An aspartate at the end of a helix, near a tryptophan from another helix, marked this site on the KH-like domain of the GTPase Der from Allorhizobium ampelinum. The binder was a nanobody, numbered sequentially along its chain. All structures were computed, and each outcome came from comparing modelled interfaces rather than from measurement.

Target: KRISTAKLNRWLDSVQTQHPPPAVSGRRLKLKYMTQVKARPPAFMISCTRPDSVPESYIRYLTNGLRADFNMPGVPIRIHLKASE

Starting nanobody: QVQLVESGGGVVQPGRSLRLSCAASGSSFRIISQGWYRQAPGKQRELVASIFVGNKFENYADSVKGRFTISRDNSKNTMYLQMNSLKPEDTAVYYCYAFFSSDYPQYFDDVKPYWGQGTQVTVSS

Predicted complex (target, then binder):
Amino acid sequence: KRISTAKLNRWLDSVQTQHPPPAVSGRRLKLKYMTQVKARPPAFMISCTRPDSVPESYIRYLTNGLRADFNMPGVPIRIHLKASE
Amino acid sequence: QVQLVESGGGVVQPGRSLRLSCAASGSSFRIISQGWYRQAPGKQRELVASIFVGNKFENYADSVKGRFTISRDNSKNTMYLQMNSLKPEDTAVYYCYAFFSSDYPQYFDDVKPYWGQGTQVTVSS
Repeated sequence: KRISTAKLNRWLDSVQTQHPPPAVSGRRLKLKYMTQVKARPPAFMISCTRPDSVPESYIRYLTNGLRADFNMPGVPIRIHLKASE
Repeated sequence: QVQLVESGGGVVQPGRSLRLSCAASGSSFRIISQGWYRQAPGKQRELVASIFVGNKFENYADSVKGRFTISRDNSKNTMYLQMNSLKPEDTAVYYCYAFFSSDYPQYFDDVKPYWGQGTQVTVSS
């Protein structure tokens, strides 16, 4: 039901390596850290360099990956972005 | 245009092993992540294992941890599931899935899994 922080961060590193977020205004976006903050419904917090610049389409990509890779088909998932530091 | 073909299923006695293969073929594509689901009669489809291409992130269902191993041969574009110490509870149709990247960067929204047709695994004494 709850995914460990260690698994989430290995997953997050993998998704960014294979399918990095697009650069916005010539600057790269970096998703730095992830944790699960709720189990029902699943909600995740991601620390990143510029949360307001992460495209909605990239959030949908992350959501689709979480559903497939962690067995949450058809589950509403929330991803909250937070500025790092 | 992209096809996933499972093979290696069969009927085995408890305690034995099987190795499933999932070969990906079709037009230009780059696999992002892959995995296996299974569905027993009357049950919901459930994740067995998943793997990301390139950095060997692997995730397993608790029920198969220590018994099953997911792997990939990037040169053959083929994913494997080594299933050891099989139990009757492992009886199911096993489906592979894959996420593919096609034309970056315009299609983040369109990344969704493709599924194979499934291969039957039956473990009975």

Initially, CDR2 lay against target W11 and S14, CDR1 reached Q18 and H19, and CDR3 covered the target helix from S57 to D69. The framework met the target around F70 and N71.

Variant 1 was S33E in CDR1, where the serine only grazed target D69. Grafting it onto the starting design greatly loosened the predicted grip. No reliable pose emerged, but a longer, negative side chain beside an aspartate would plausibly be repelled.

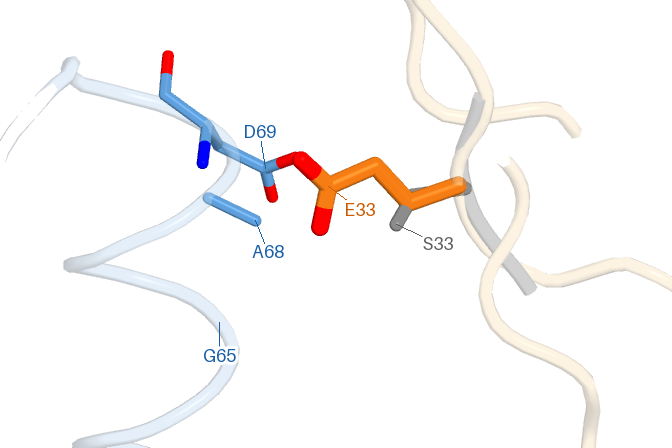
S33E laid onto the earlier pose, with the old side chain gray, the new one orange, and target G65, A68 and D69 blue. The close-ups each come from a single predicted structure, whose polar contacts are dashed; a bond that most other predictions lack is treated as absent in the text.

Variant 2 was F52Y+S101L. Binder F52 rested against target W11, S14, V15 and D69, and binder S101 against target H19. The pair left the modelled hold looser than that of the running best. The binder could not be placed with confidence, and neither swap could be singled out.

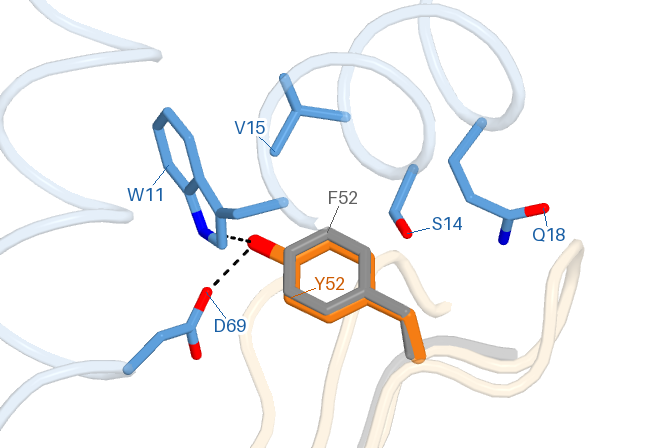
F52Y with target W11, S14, V15, Q18 and D69.

Variant 3 was N55H, at a CDR2 asparagine that touched target S14. The computed binding call was weaker. The pose was too uncertain for contacts to explain why.

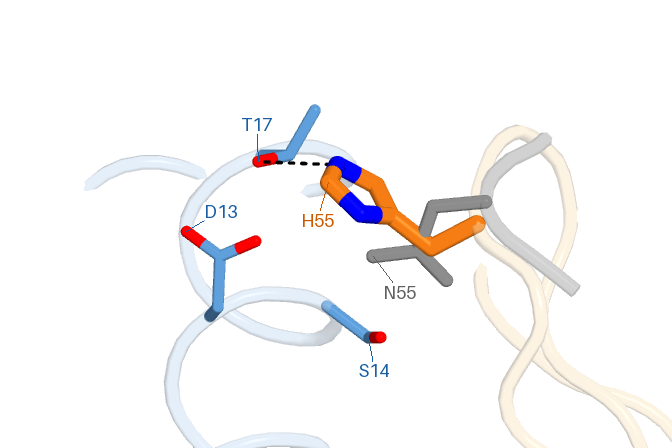
N55H with target D13, S14 and T17.

Variant 4 was V53A in CDR2, where the valine's backbone hydrogen-bonded to target Q18. Predicted affinity increased greatly, and this became the running best. The alanine sat against Q18, while binder F52 reached target R10, binder N55 bonded to target D13, and binder N59 leaned on target K7. Some contacts with target R67, D69 and F70 were lost. Removing the branched side chain probably let CDR2 settle closer along the helix.

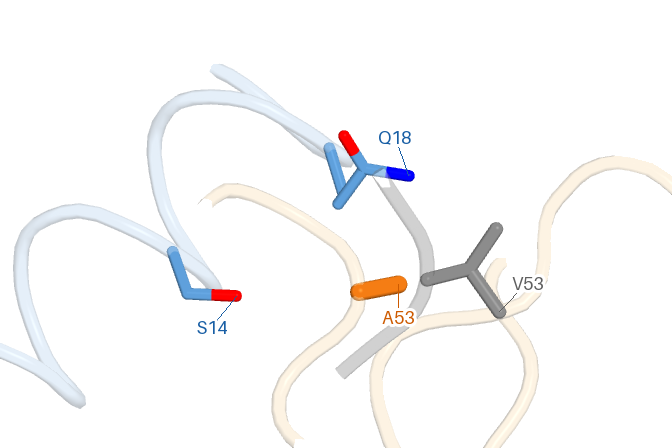
V53A with target S14 and Q18.

Variant 5 was S102V+P113V in CDR3. The serine had no lasting target contact, and the proline lay against target A68. With the pair introduced, the nanobody became a tighter predicted binder, and both swaps were kept. V102 stayed clear of the target and V113 only brushed A68. The backbone of binder Y60 gained a hydrogen bond to target K7, while that of binder V111 lost its bond to target N64. These contacts offered no clear explanation for the gain.

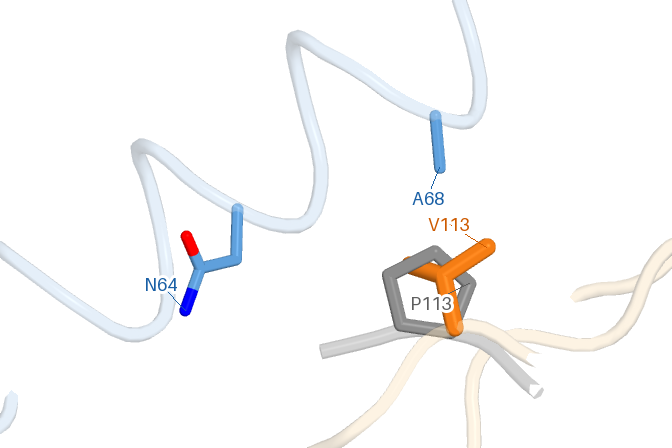
P113V with target N64 and A68.

Variant 6 was G54A+F100A. The CDR2 glycine bonded through its backbone to target S14, while the CDR3 phenylalanine had no consistent partner on the target. Grafting both onto the running best improved the modelled grip, and they were carried forward. A54 kept the backbone bond and nestled against target S14, T17 and Q18, and binder S50 regained its bond to the backbone of target D69. The added methyl may have filled a small hollow, although its effect was not separated from that of F100A.

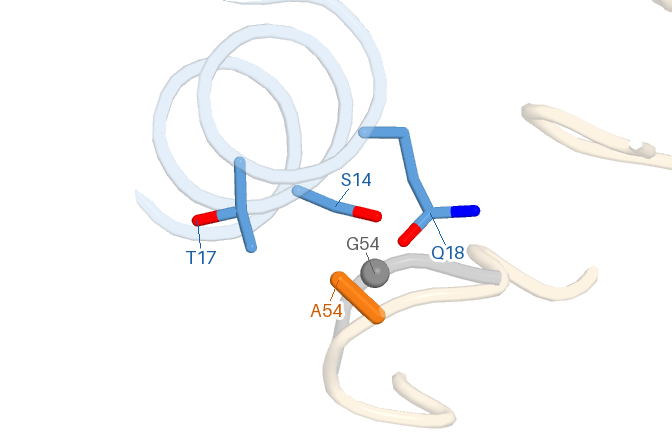
G54A with target S14, T17 and Q18.

Variant 7 was I31Q+F52Y. The backbone of binder I31, in CDR1, bonded to target Q18, and F52 lay among target R10, W11, S14, D69 and F70. The swaps left the predicted hold far looser. Q31 scarcely reached Q18. Y52 formed hydrogen bonds to W11 and D69, but binder A53 and A54 lost their backbone bonds to S14. Accommodating the hydroxyl may have displaced CDR2, which would fit variant 2, though F52Y was never tried alone.

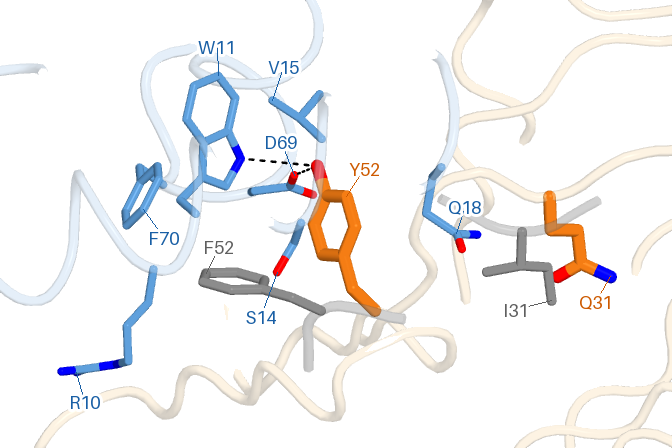
F52Y and I31Q with target residues including W11, S14, Q18 and D69.

Variant 8 was N55L+F57G in CDR2. The asparagine now bonded to the backbone of target R10, and the phenylalanine covered target K7 and R10. The computed binding call was about unchanged, and neither swap was kept. L55 made no stable contact and G57 hardly met R10, but binder K56 formed a salt bridge with target D13, which may have offset the losses.

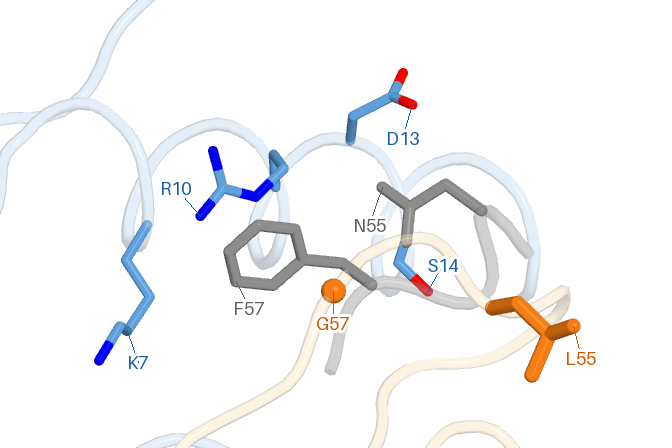
F57G and N55L with target K7, R10, D13 and S14.

Variant 9 was R30L+F108I. The CDR1 arginine bonded to the backbone of target Q18, and the CDR3 phenylalanine touched target H19, P22, S57 and Y58. Predicted affinity was roughly maintained, so the running best stood. L30 only skimmed Q18, while I108 lay against target H19, S57, Y58 and Y61. Neither the arginine's bond nor the aromatic ring appeared essential.

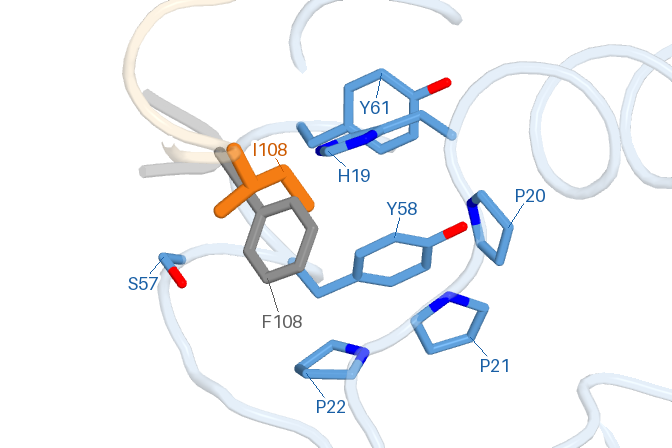
F108I with target residues including H19, P22, S57, Y58 and Y61.

Variant 10 was S33T+Y97F. Both binder hydroxyls bonded to target D69, and Y97, at the base of CDR3, also touched target A68 and bonded to its backbone. With these swaps, the nanobody became a much weaker predicted binder. T33 still bonded to D69, whereas F97 merely rested on A68, and binder S50 lost its bond to the D69 backbone. A partly buried carboxylate needs hydrogen-bond donors, so the missing tyrosine hydroxyl was a likely cause, but crowding by the threonine could not be excluded.

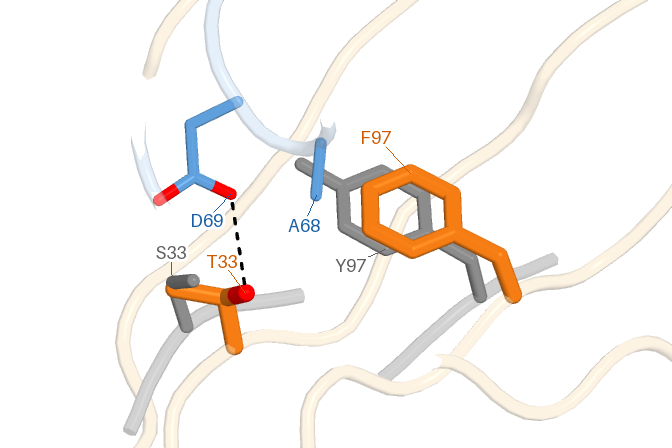
Y97F and S33T with target A68 and D69.

Variant 11 was N55D, replacing the amide that bonded to the backbone of target R10. Grafting it onto the running best sharply loosened the modelled grip. D55 bonded to target S14 instead, and binder F52 came away from target R10 and F70. Leucine had forfeited the same bond without net cost in variant 8, so the new negative charge near target D13 seemed the likelier problem.

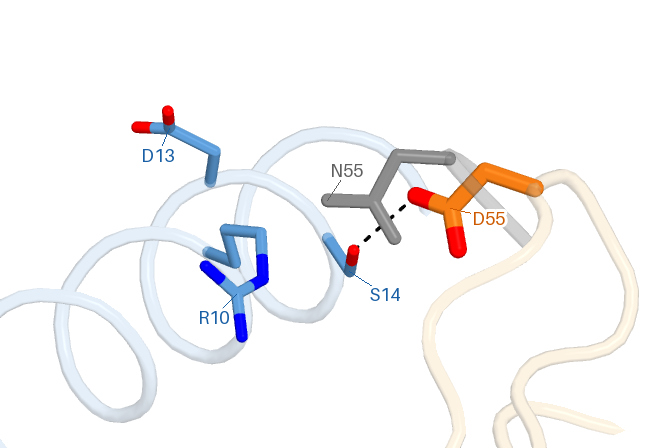
N55D with target R10, D13 and S14.

Variant 12 was R30L alone, at the arginine bonded to the backbone of target Q18. It left the predicted hold about as it was and was not adopted. The leucine lay against Q18, and binder Y37 gained a bond to the backbone of target R67. This position apparently accepted either polar or nonpolar contact.

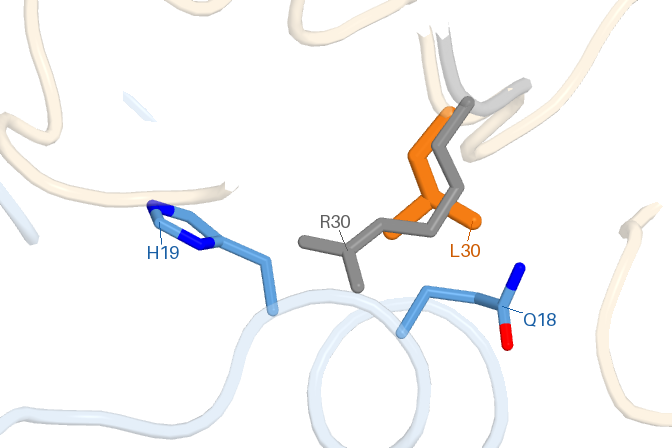
R30L with target Q18 and H19.

Variant 13 was P105Y+F108A in CDR3. The proline had no regular target contact, while the phenylalanine spanned target H19, P22, S57 and Y58. The computed binding call was essentially unchanged, and the running best stayed. Y105 found no steady partner, and A108 made only a backbone bond to H19. The ring's broad contact seemed to contribute little.

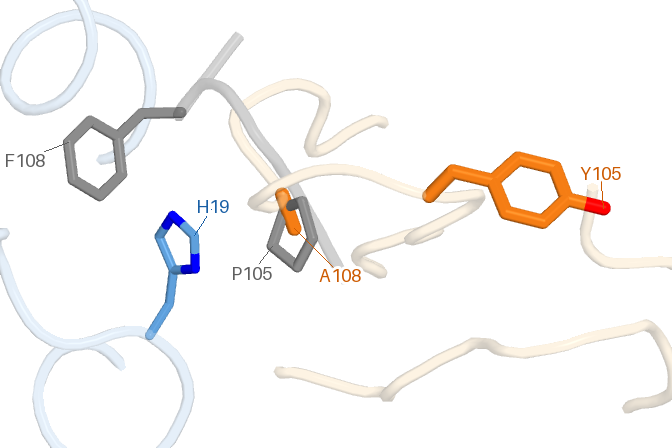
F108A and P105Y with target H19, the old binder laid onto the new pose.

Variant 14 was A54S+N55S. The alanine fitted against target S14, T17 and Q18, with a backbone bond to S14, and the asparagine held the backbone of target R10. Expected affinity decreased relative to the running best. S54 only grazed S14 and Q18, S55 had no lasting contact, and binder F52 shifted from target R10 and D69 toward V15 and Q18. A polar group may have suited the methyl's niche poorly, though either swap could have contributed.

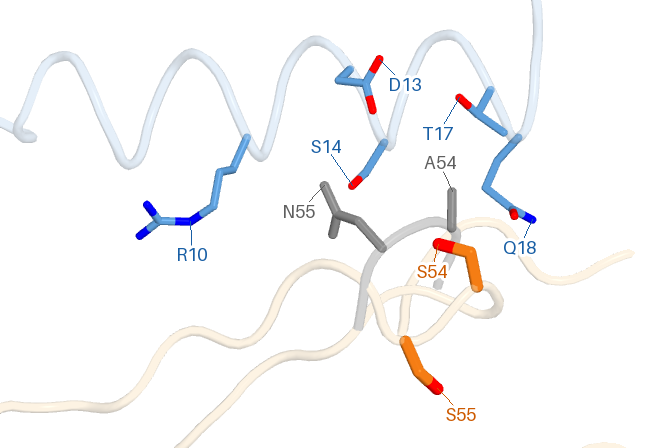
A54S and N55S with target R10, D13, S14, T17 and Q18.

Variant 15 was N55Y+F57Y, at the asparagine bonded to the backbone of target R10 and the ring lying over target K7 and R10. Once both were introduced, the nanobody became a weaker binder in the model. Y55 did not engage the target, Y57 retained only R10, and binder F52 and A53 lost touch with target S14 and Q18, respectively. Extra bulk may have unseated the loop, in keeping with the histidine ring of variant 3.

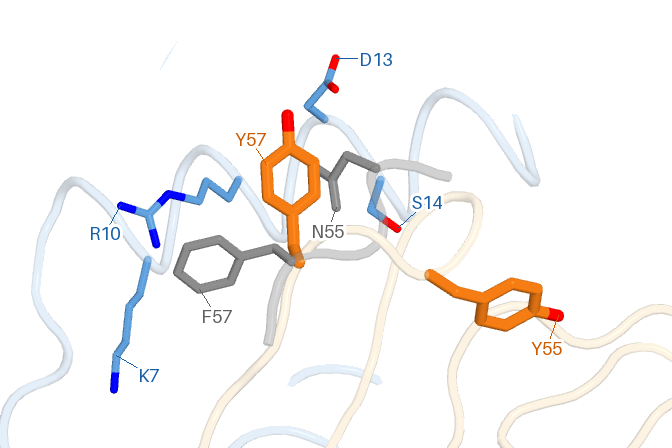
F57Y and N55Y with target K7, R10, D13 and S14.

Variant 16 was N59D+F99T. The CDR2 asparagine bonded to target K7 and the backbone of target D69, and the CDR3 phenylalanine lay on target Y61, N64 and G65. The pair left the predicted hold looser, and the pose shifted. D59 formed a salt bridge with K7 but lost the backbone bond, while T99 touched target A68 and bonded to D69. The new polar contacts apparently did not make up for the lost amide donor and aromatic surface, whose separate roles remained unresolved.

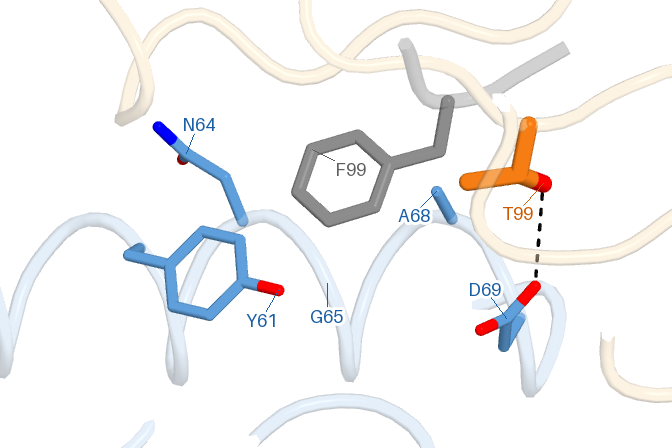
F99T with target Y61, N64, G65, A68 and D69.

Variant 17 was Q106R, at a CDR3 glutamine without stable target contact. The computed binding call was about the same, and the swap was not kept. Binder F108 gained contact with target P20, but the arginine found no partner, which probably explained the lack of effect.

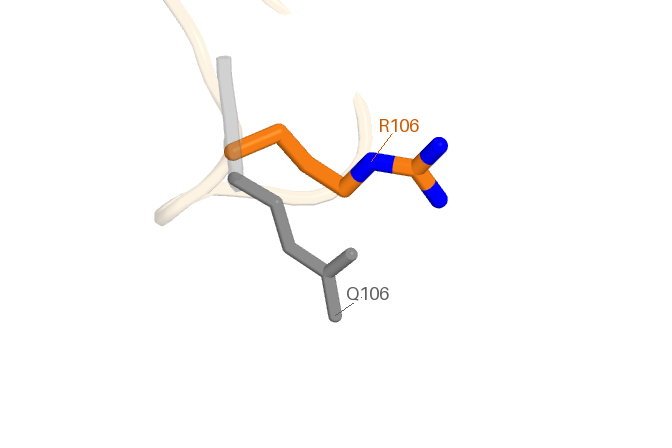
Q106R, with no target residue close enough to draw.

Variant 18 was F108P, replacing the ring that met target H19, P22, S57 and Y58. Modelled affinity was approximately maintained, and the running best stood. The proline made no persistent contact, again suggesting that this patch added little.

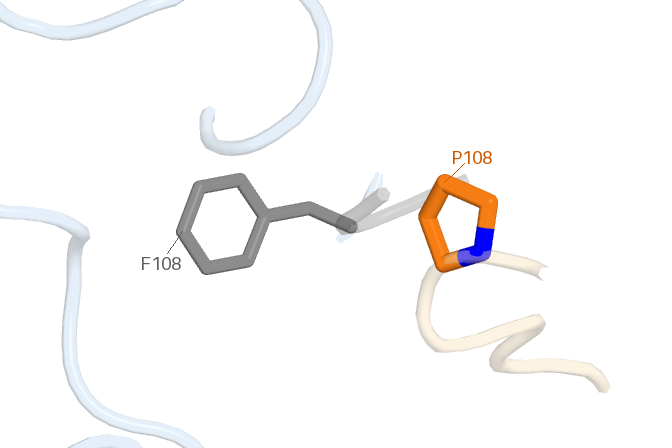
F108P, with the old binder laid onto the new pose and no target residue near enough to draw.

Variant 19 was A54S+F108G. The alanine sat against target S14, T17 and Q18, and the phenylalanine against target H19, P22, S57 and Y58. With both replaced, the nanobody became a weaker predicted binder. S54 only brushed Q18, G108 had no steady contact, and binder F52 again left target R10 and D69. The resemblance to variant 14 and the tolerance of other swaps at 108 pointed toward A54S, although added flexibility from glycine remained possible.

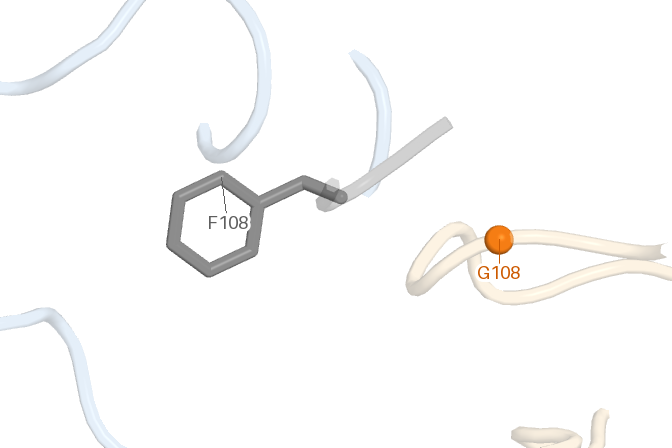
F108G, with the old binder laid onto the new pose and no target residue within drawing range.

The overall best was variant 6, carrying V53A+G54A+F100A+S102V+P113V. Its predicted binding was far better than that of the start, and its interface was modelled with confidence.

Final nanobody: QVQLVESGGGVVQPGRSLRLSCAASGSSFRIISQGWYRQAPGKQRELVASIFAANKFENYADSVKGRFTISRDNSKNTMYLQMNSLKPEDTAVYYCYAFASVDYPQYFDDVKVYWGQGTQVTVSS

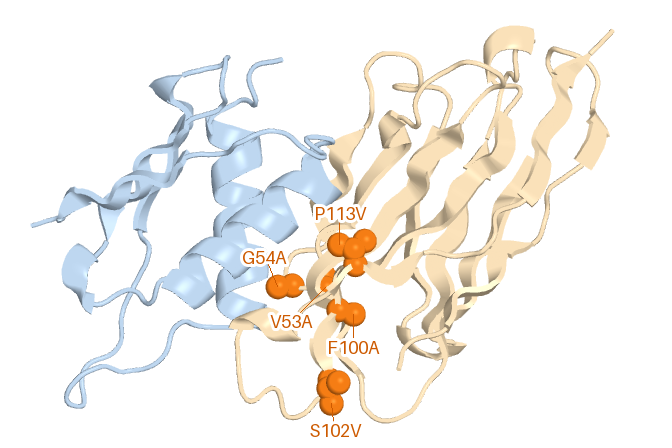
The whole final complex, with the target pale blue, the binder pale orange, and side chains that differ from the start as orange spheres.

Against this target, the predictions favored a CDR2 seated closely along the helix from target K7 to Q18. That meant phenylalanine at binder position 52 against target W11, and small nonpolar side chains at binder 53 and 54, whose backbones bonded to target S14. Alanine at 53 was the only gain isolated by a single swap. The predictions also favored neutral hydrogen-bond donors around target D69: binder S33 and Y97 for its side chain, and binder S50 and N59 for its backbone. Nearby, the best design kept the aromatic F99 over target Y61, N64 and G65.

Binder positions 30, 105, 106 and 108 accepted substitutions without predicted benefit, and nothing tried at 55 improved on asparagine. The clearest things to avoid were acidic side chains at binder 33 and 55, near target D69 and D13, and histidine at 55. Paired swaps also argued, less directly, against adding a hydroxyl at binder 52 or 54, placing tyrosines at 55 and 57, or removing the hydroxyl at 97.